# Mutating a minibinder against a DUF2442 domain-containing protein

The target is a DUF2442 domain-containing protein from Chitinophagaceae, and the sequence used here may be a single domain of it.

Target sequence: MITSHNKYDAIENLIYNEGLKIQSLEFSPTYREMFIHLTNDATFVVRTHQYPNLKKASVQQLKNFSLIGNGAGIHWPEVDEDLSLKGFLKELNVSWSHKRKD

Starting binder, 72 residues: MEYITAKIYNGYLGYLETKKKSYVLFFKISEDNKTLKAYVFGKFIKEKKVEDAEEEAEEFIEEFIDELEKQQ

A model of the two together, with the target as the first chain:
């Protein structure tokens, strides 16, 4: 298939054109929150349990993750979960505000 | 000419598209809530000491974006 559409939305531009990546992930002490640190020093927080495969995971299984795609996503092999930066930013989309239009 | 932001844990992630260039922005709210910092492509540009950074963040962002667009 040929993708002739080269217009990206803002989230896609941040990732694909500007190279925003996940730098690291840290869990809160209770493992109920994940702190996602981006390469531009921005940080956002997601609830671990909003992802069913992570909700049922043990602490040891949660700790067993790796960054994939050079920071495009996170993989948990023991619970077969992949989360992507695009997915995280899309969930934030509810909070995006558009301040100016020309 | 699009400008958007999203509130995140430590501030605001932003994206600005002008006629000539696009910008990846990060506006950091300090842990003590007294300082706002602006970053462009991860590089620190300016800071402002304030009384309540969470409350004053949107004005700081608008001022920074206006300044950045004037340089175009």
């Amino acid at each position: 298939m040929i993708t002739s559409h080269n217009k990206y939305d803002a989230i896609e531009n941040l990732i694909y054109n500007e190279g925003l990546k996940i730098q690291s992930l840290e869990f809160s002490p209770t493992y109920r929150e994940m702190f996602i640190h981006l390469t531009n020093d921005a940080t956002f927080v997601v609830r671990t349990h909003q992802y069913p495969n992570l909700k049922k995971a043990s602490v040891q299984q949660l700790k067993n993750f790796s960054l994939i795609g050079n920071g495009a996503g996170i993989h948990w092999p023991e619970v077969d979960e992949d989360l992507s930066l695009k997915g995280f930013l899309k969930e934030l989309n509810v909070s995006w505000s558009h301040k100016r239009k020309d | 000419m699009e400008y958007i932001t999203a509130k995140i844990y430590n501030g605001y992630l932003g994206y600005l598209e002008t006629k000539k260039k696009s910008y990846v922005l990060f506006f950091k709210i300090s842990e003590d809530n007294k300082t706002l910092k602006a970053y462009v492509f991860g590089k620190f540009i300016k800071e402002k000491k304030v009384e309540d950074a969470e409350e004053e963040a949107e004005e700081f962002i608008e001022e920074f974006i206006d300044e950045l667009e004037k340089q175009q």

The site on the target includes a helical surface (Ala10 to Glu18 and Leu89 to Trp96), a strand running from Asp41 to Val45 with Phe35 nearby, and a basic C-terminal strand from Ser97 to Lys101. All structures and outcomes here are computed predictions, and no binding has been measured. Each variant is compared with the parent sequence, the best binder up to that point. Residues belong to the binder unless marked as the target's.

## 1. A6T+I8V+F41K

With A6T+I8V+F41K, predicted affinity increases. In the first strand, Thr6 grazes target Leu92 and Ser95, where alanine has no lasting contact. Val8 keeps target Phe44 but gives up target Ala42 and Thr43, and loop residue Lys41 only brushes target Glu18, as phenylalanine does. No single mutation can be credited, and all three enter the parent sequence.

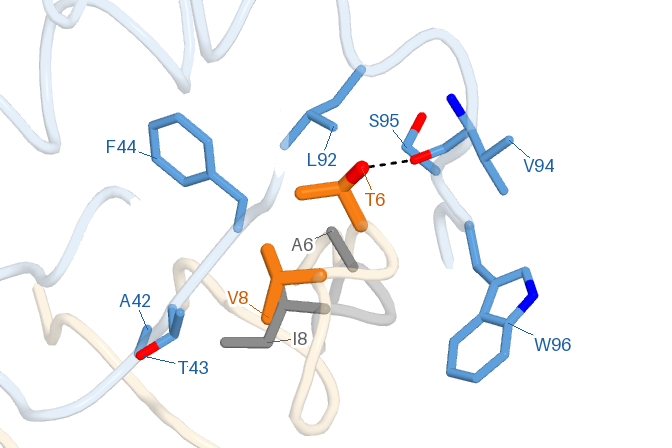
I8V and A6T, with old side chains in gray and new ones in orange, near target Phe44, Leu92 and Ser95 in blue. Here and below, any dashes link polar atoms that lie close in one sampled model; the text follows the consensus of the predictions, so the two can differ.

## 2. K41M

K41M decreases predicted affinity. Lysine and methionine both make only marginal contact with target Glu18 from this loop, so the contacts do not explain the change. A positive charge near the glutamate may help even at a distance. Lys41 stays.

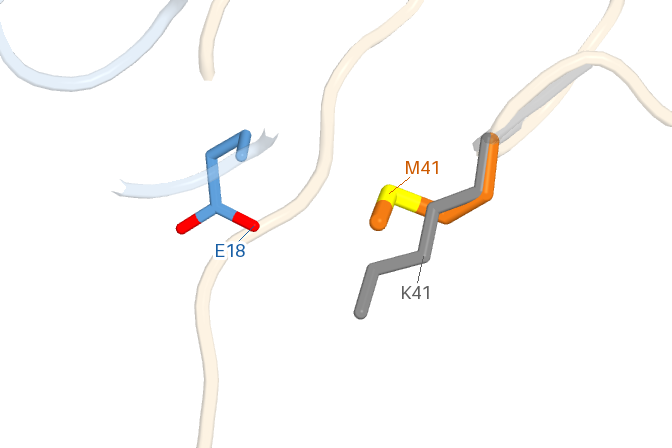
K41M beside target Glu18.

## 3. T5I+S22I+F26Y

For T5I+S22I+F26Y, predicted affinity decreases sharply, and the binder cannot be placed reliably. In the parent sequence, Thr5 skims target Ser95 and Trp96, Ser22 hydrogen-bonds to target Glu18, and Phe26 rests on target Asp41 and Ala42. Isoleucine cannot make the serine's side-chain hydrogen bond, which is one possible cause among the three changes.

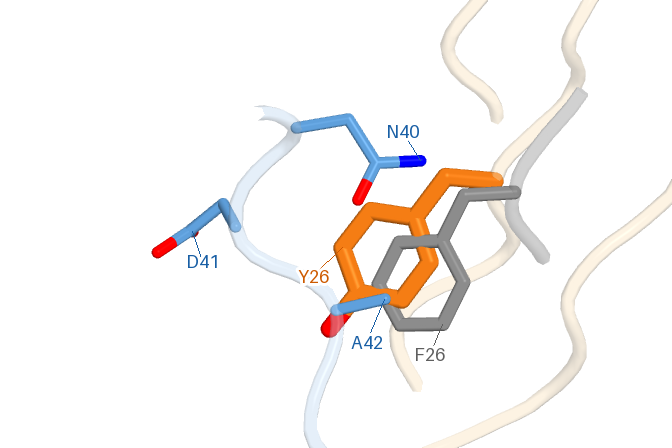
F26Y near target Asn40, Asp41 and Ala42.

## 4. I4V+T5R+K19E

I4V+T5R+K19E leaves predicted affinity about the same. In the first strand, Val4 retains target Trp96 and trades target Ala10 and Ser97 for Lys99, while Arg5 lies against target His98. Loop position 19 stays out of contact. On the binder's helix, Asp66 moves its salt bridge from target Lys101 to Arg100, which Ile65 and Glu69 also reach. The rearrangement brings no net gain and is not kept.

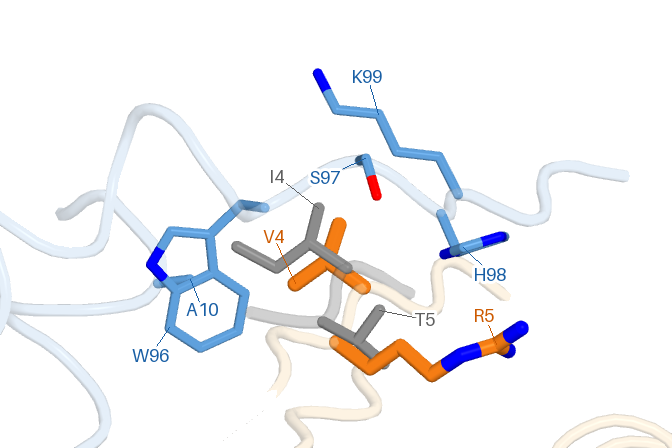
I4V and T5R with target Ala10 and Trp96 through Lys99.

## 5. E58K

Predicted affinity is essentially unchanged by E58K. Neither glutamate nor lysine holds a contact with the target from this helix position, which probably explains why a charge reversal is tolerated. The parent sequence keeps Glu58.

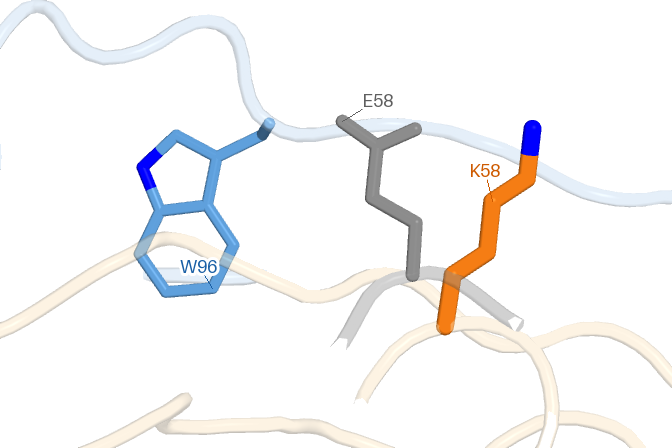
E58K shown with target Trp96.

## 6. I4T

I4T makes no appreciable difference to predicted affinity. Threonine stays against target Trp96 and picks up target His98 in place of Ala10 and Ser97. Like valine and isoleucine, it is β-branched and suits a strand, which may matter more here than the exact partners. Ile4 is retained.

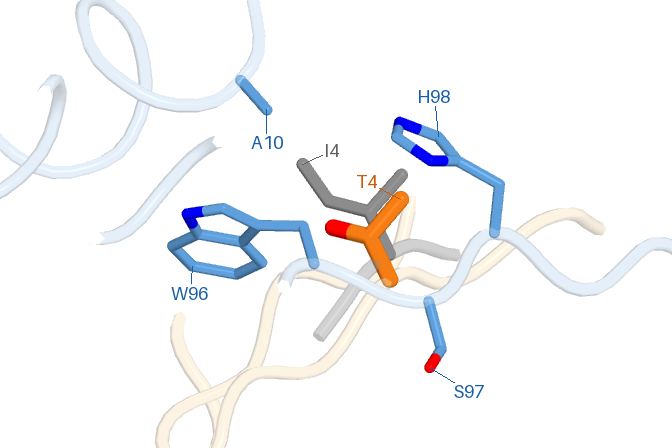
I4T among target Ala10, Trp96, Ser97 and His98.

## 7. T5I+S22L+F26Y

T5I+S22L+F26Y brings a large decrease in predicted affinity, with no dependable model of the complex. Leucine at 22, like isoleucine in variant 3, has no hydroxyl to offer target Glu18. Both variants also carry T5I and F26Y, however, so the loss cannot be assigned to position 22.

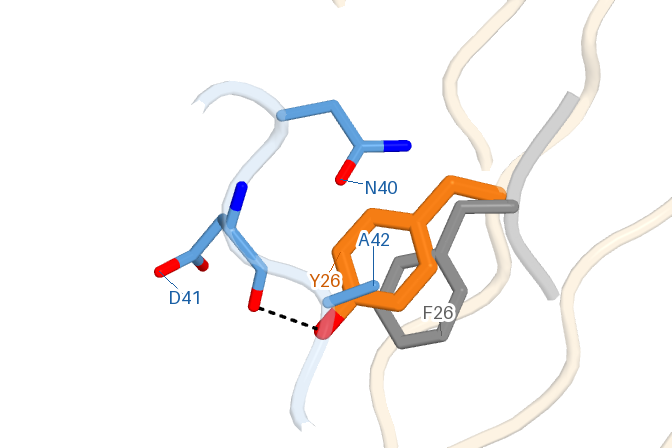
F26Y alongside target Asn40, Asp41 and Ala42.

## 8. N10H+F26N+E62F

Predicted affinity decreases with N10H+F26N+E62F. Loop residue Asn10 hydrogen-bonds to the backbone of target Asp41 and Thr43, whereas His10 makes no stable contact. Asn26 keeps target Ala42 but loses Asp41, and Phe62 meets target His98 in place of the glutamate's faint contact with target Lys101. The losses along the target's Asp41 strand plausibly outweigh the new aromatic contact.

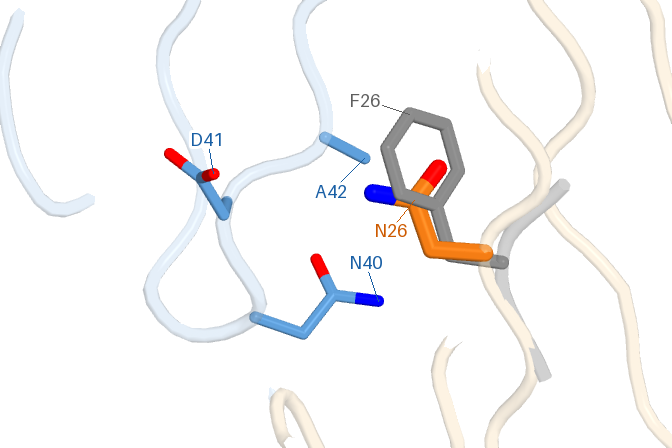
F26N near target Asn40, Asp41 and Ala42.

## 9. L13D

L13D decreases predicted affinity steeply, and no reliable binding arrangement emerges. Leu13, in the second strand, sits against target Leu20 in the parent sequence. Aspartate would remove that hydrophobic contact and put a charge where it is costly to strip away water, a likely reason for so large an effect from one mutation.

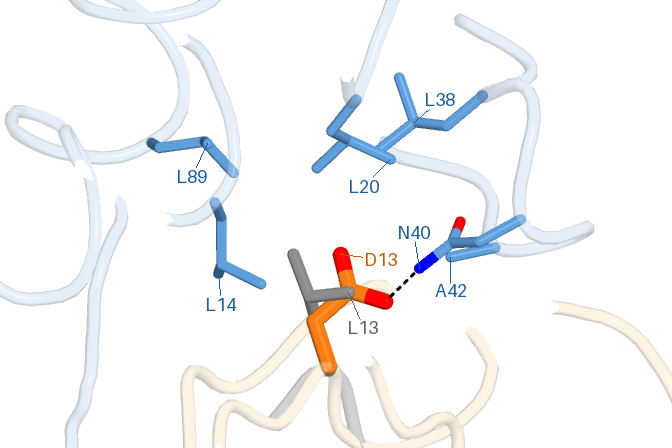
L13D with target Leu14, Leu20, Leu38 and Leu89.

## 10. V8F

V8F causes a large decrease in predicted affinity and leaves the binder's position uncertain. Val8 normally nestles against target Phe44. Both valine and the original isoleucine fit there, so the likely problem is size and shape: a phenyl ring is hydrophobic too, but may have no room.

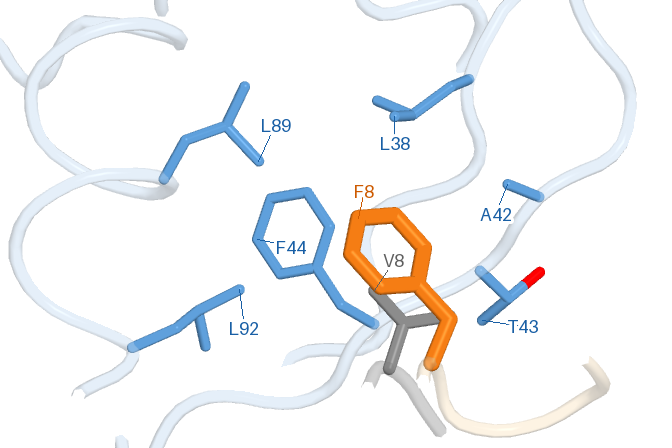
V8F with target Leu38, Phe44, Leu89 and Leu92.

## 11. L25Q

With L25Q, predicted affinity decreases. Leu25, in the third strand, only grazes target Asn40, and glutamine loses even that. Farther away, Ile4 parts from target Ser97 and Asp66 loses its salt bridge to target Lys101. The effect may be indirect, with leucine supporting the binder's own fold.

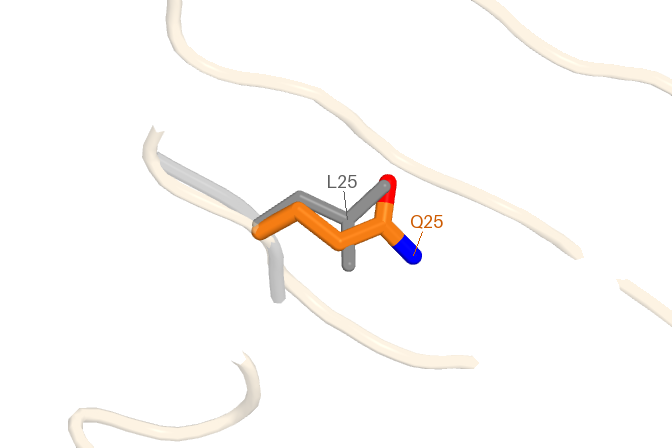
L25Q, with no target residue close enough to be drawn.

## 12. S22E+V24I+F26N

Predicted affinity decreases greatly for S22E+V24I+F26N, and the complex is too uncertain to read new contacts from. All three positions lie on the third strand. Glu22 could repel target Glu18, the serine's hydrogen-bond partner; Ile24 adds bulk where valine meets target Leu14 and Glu18; and Asn26 removes the ring over target Asp41 and Ala42. Their contributions cannot be separated.

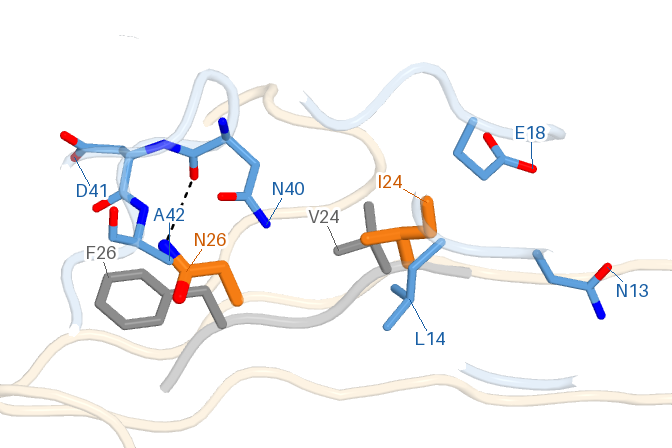
V24I and F26N with target Leu14, Glu18, Asp41 and Ala42.

## 13. T6I

T6I increases predicted affinity. Where threonine just reaches target Leu92 and Ser95, isoleucine settles against target Ile11 and Leu92. Leu13 also gains target Leu89, although Ile4 loses target Trp96. A larger, nonpolar side chain appears to fill the hydrophobic space between the target's helices while remaining suited to a strand. Ile6 joins the parent sequence.

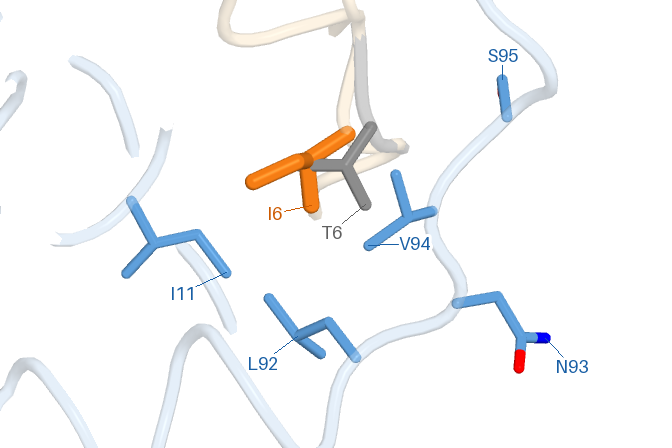
T6I with target Ile11, Leu92, Asn93 and Ser95.

## 14. F26Y

On its own, F26Y decreases predicted affinity. The ring still covers target Asp41 and Ala42, but Asn10 loses its hydrogen bonds to the backbone of target Asp41 and Thr43, along with its contact with target Ala42. The added hydroxyl seems to disturb that loop. This may contribute to variants 3 and 7, though their decreases are larger and their parent sequence differs.

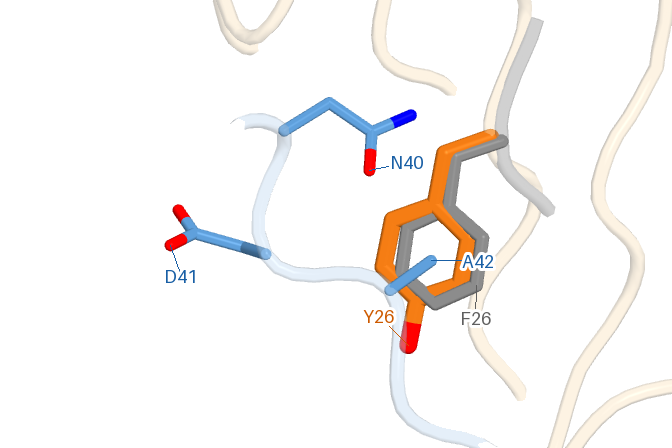
F26Y next to target Asn40, Asp41 and Ala42.

## 15. I4A+Y9R+Y15M

I4A+Y9R+Y15M decreases predicted affinity strongly. Arg9 preserves the loop's backbone hydrogen bond to target Thr43 and its contact with target Phe35, but lacks the tyrosine's contacts with target Phe44 and Val45. In the second strand, Met15 keeps target Ala10 and Leu14 and exchanges target Asn13 and Glu18 for Trp96. Ala4 shifts from target Ala10 to Trp96 and His98, and Ser22 loses its bond to target Glu18.

New backbone hydrogen bonds from Tyr3 and Thr5, and a salt bridge from Glu2 to target Arg100, do not compensate. Losing the broad tyrosine rings is a plausible cause, though neither is tested alone.

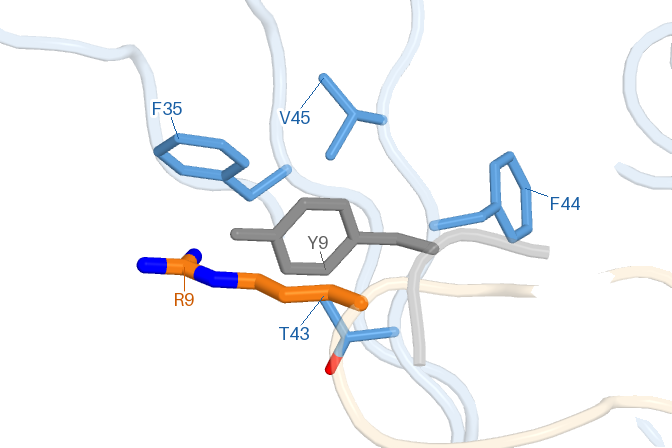
Y9R with target Phe35, Thr43, Phe44 and Val45.

## 16. I4E+Y9F+L13T

With I4E+Y9F+L13T, predicted affinity decreases sharply, and no trustworthy complex is obtained. Glu4 brings a charge to a position that meets target Ala10, Phe9 drops the tyrosine hydroxyl, and Thr13 replaces a leucine lodged among target Leu14, Leu20 and Leu89. A polar residue at 13 is a reasonable suspect given L13D, but the other mutations may share responsibility.

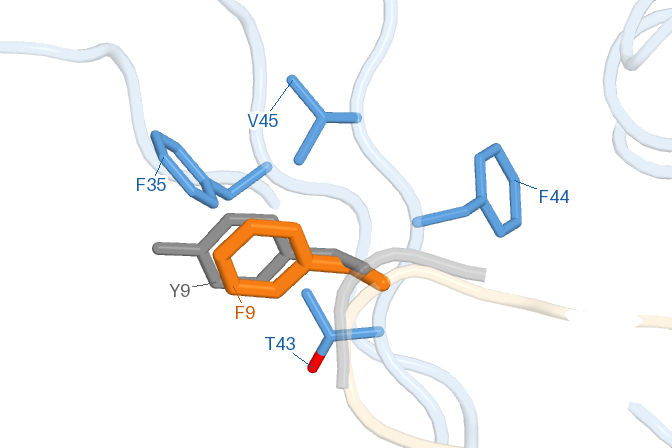
Y9F beside target Phe35, Thr43, Phe44 and Val45.

## 17. V24A

Predicted affinity increases with V24A. Valine touches target Leu14 and Glu18, while alanine keeps only the glutamate, so the contacts alone do not account for the gain. A smaller side chain may let the third strand sit more comfortably against the target helix, which is compatible with the decrease in the variant containing V24I. Ala24 is carried forward.

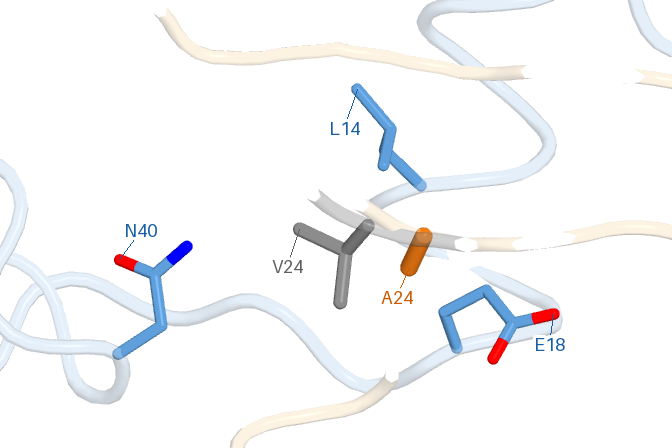
V24A with target Leu14, Glu18 and Asn40.

## 18. T5Y+N10W+E62K

T5Y+N10W+E62K produces a large decrease in predicted affinity. Tyr5 merely skims target Trp96 and Ser97, where Thr5 pairs its backbone with target His98. Trp10 loses the asparagine's hold on target Asp41 through Thr43, and Lys62 gives up the glutamate's salt bridge with target Arg100. Leu13 also leaves target Leu14 and Leu20, and Lys28 loses its salt bridge to target Asp41. Such widespread losses suggest that the binder shifts as a whole.

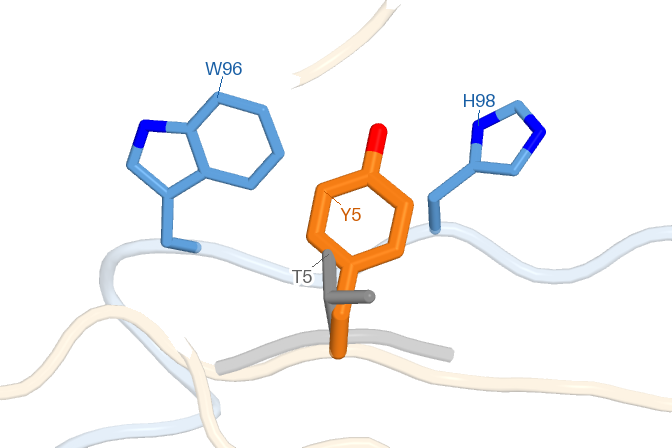
T5Y near target Trp96 and His98.

## 19. F26T

F26T decreases predicted affinity by a wide margin. Threonine forms a hydrogen bond to target Asn40 but no longer covers target Asp41 and Ala42. Although Lys28 gains contact with target Asp41, Asn10 loses its bond to that residue's backbone and its close fit against target Ala42 and Thr43. As with F26Y, the disturbance reaches Asn10, suggesting that the phenyl ring helps seat that loop.

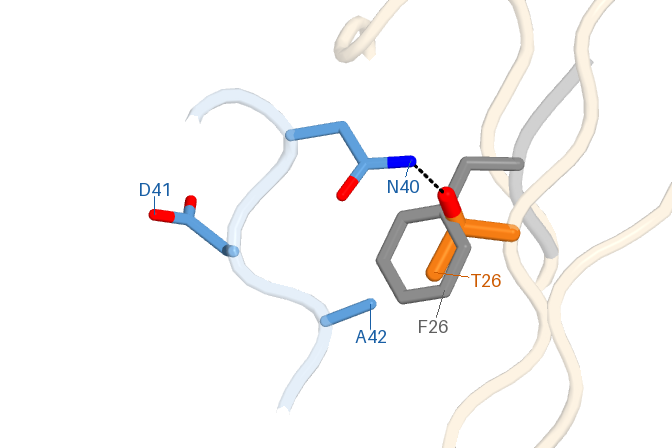
F26T with target Asn40, Asp41 and Ala42.

## The resulting design

The best design is variant 17, which differs from the start by A6I+I8V+V24A+F41K.

Final sequence: MEYITIKVYNGYLGYLETKKKSYALFFKISEDNKTLKAYVKGKFIKEKKVEDAEEEAEEFIEEFIDELEKQQ

Its predicted affinity is far higher than that of the starting binder, and its interface is modelled with confidence.

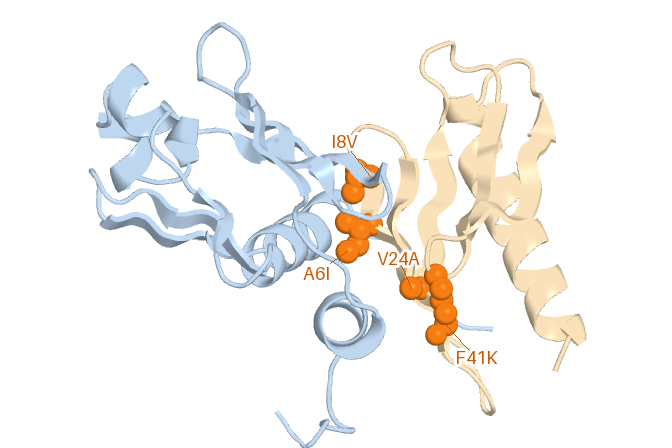
The whole final complex, with the target in pale blue, the binder in pale orange and the side chains that differ from the start as orange spheres.

## What this target wants from a binder

The predictions favor an aliphatic center of the appropriate size: Ile6 against target Ile11 and Leu92, Val8 against target Phe44, and Leu13 among target Leu14, Leu20 and Leu89. A bulky ring at 8 or an acid at 13 is strongly disfavored.

Along the target's Asp41 to Val45 strand, they favor phenylalanine at 26 over tyrosine or threonine. Tyr9 supplies a broad aromatic surface and Asn10 a small amide that bonds to the target backbone, while Lys28 pairs with target Asp41. Tyr9 and Asn10 appear worth keeping, as does Tyr15 against target Ala10, Asn13 and Leu14, although the evidence for all three comes from combined mutations.

Near target Glu18, the predictions prefer a small residue at 24 and lysine over methionine at 41, where the final model shows a salt bridge. Leu25 is best left in place, and probably Ser22 too, though it is never changed alone.

At the target's C-terminal end, Tyr3, Thr5 and Lys7 pair through their backbones with target Arg100, His98 and Trp96, respectively, and acidic Glu2 and Glu62 complement target Lys101 and Arg100. The clearest room for variation in the predictions is at position 4, which accepts other β-branched residues, and at position 58, which lies outside the interface.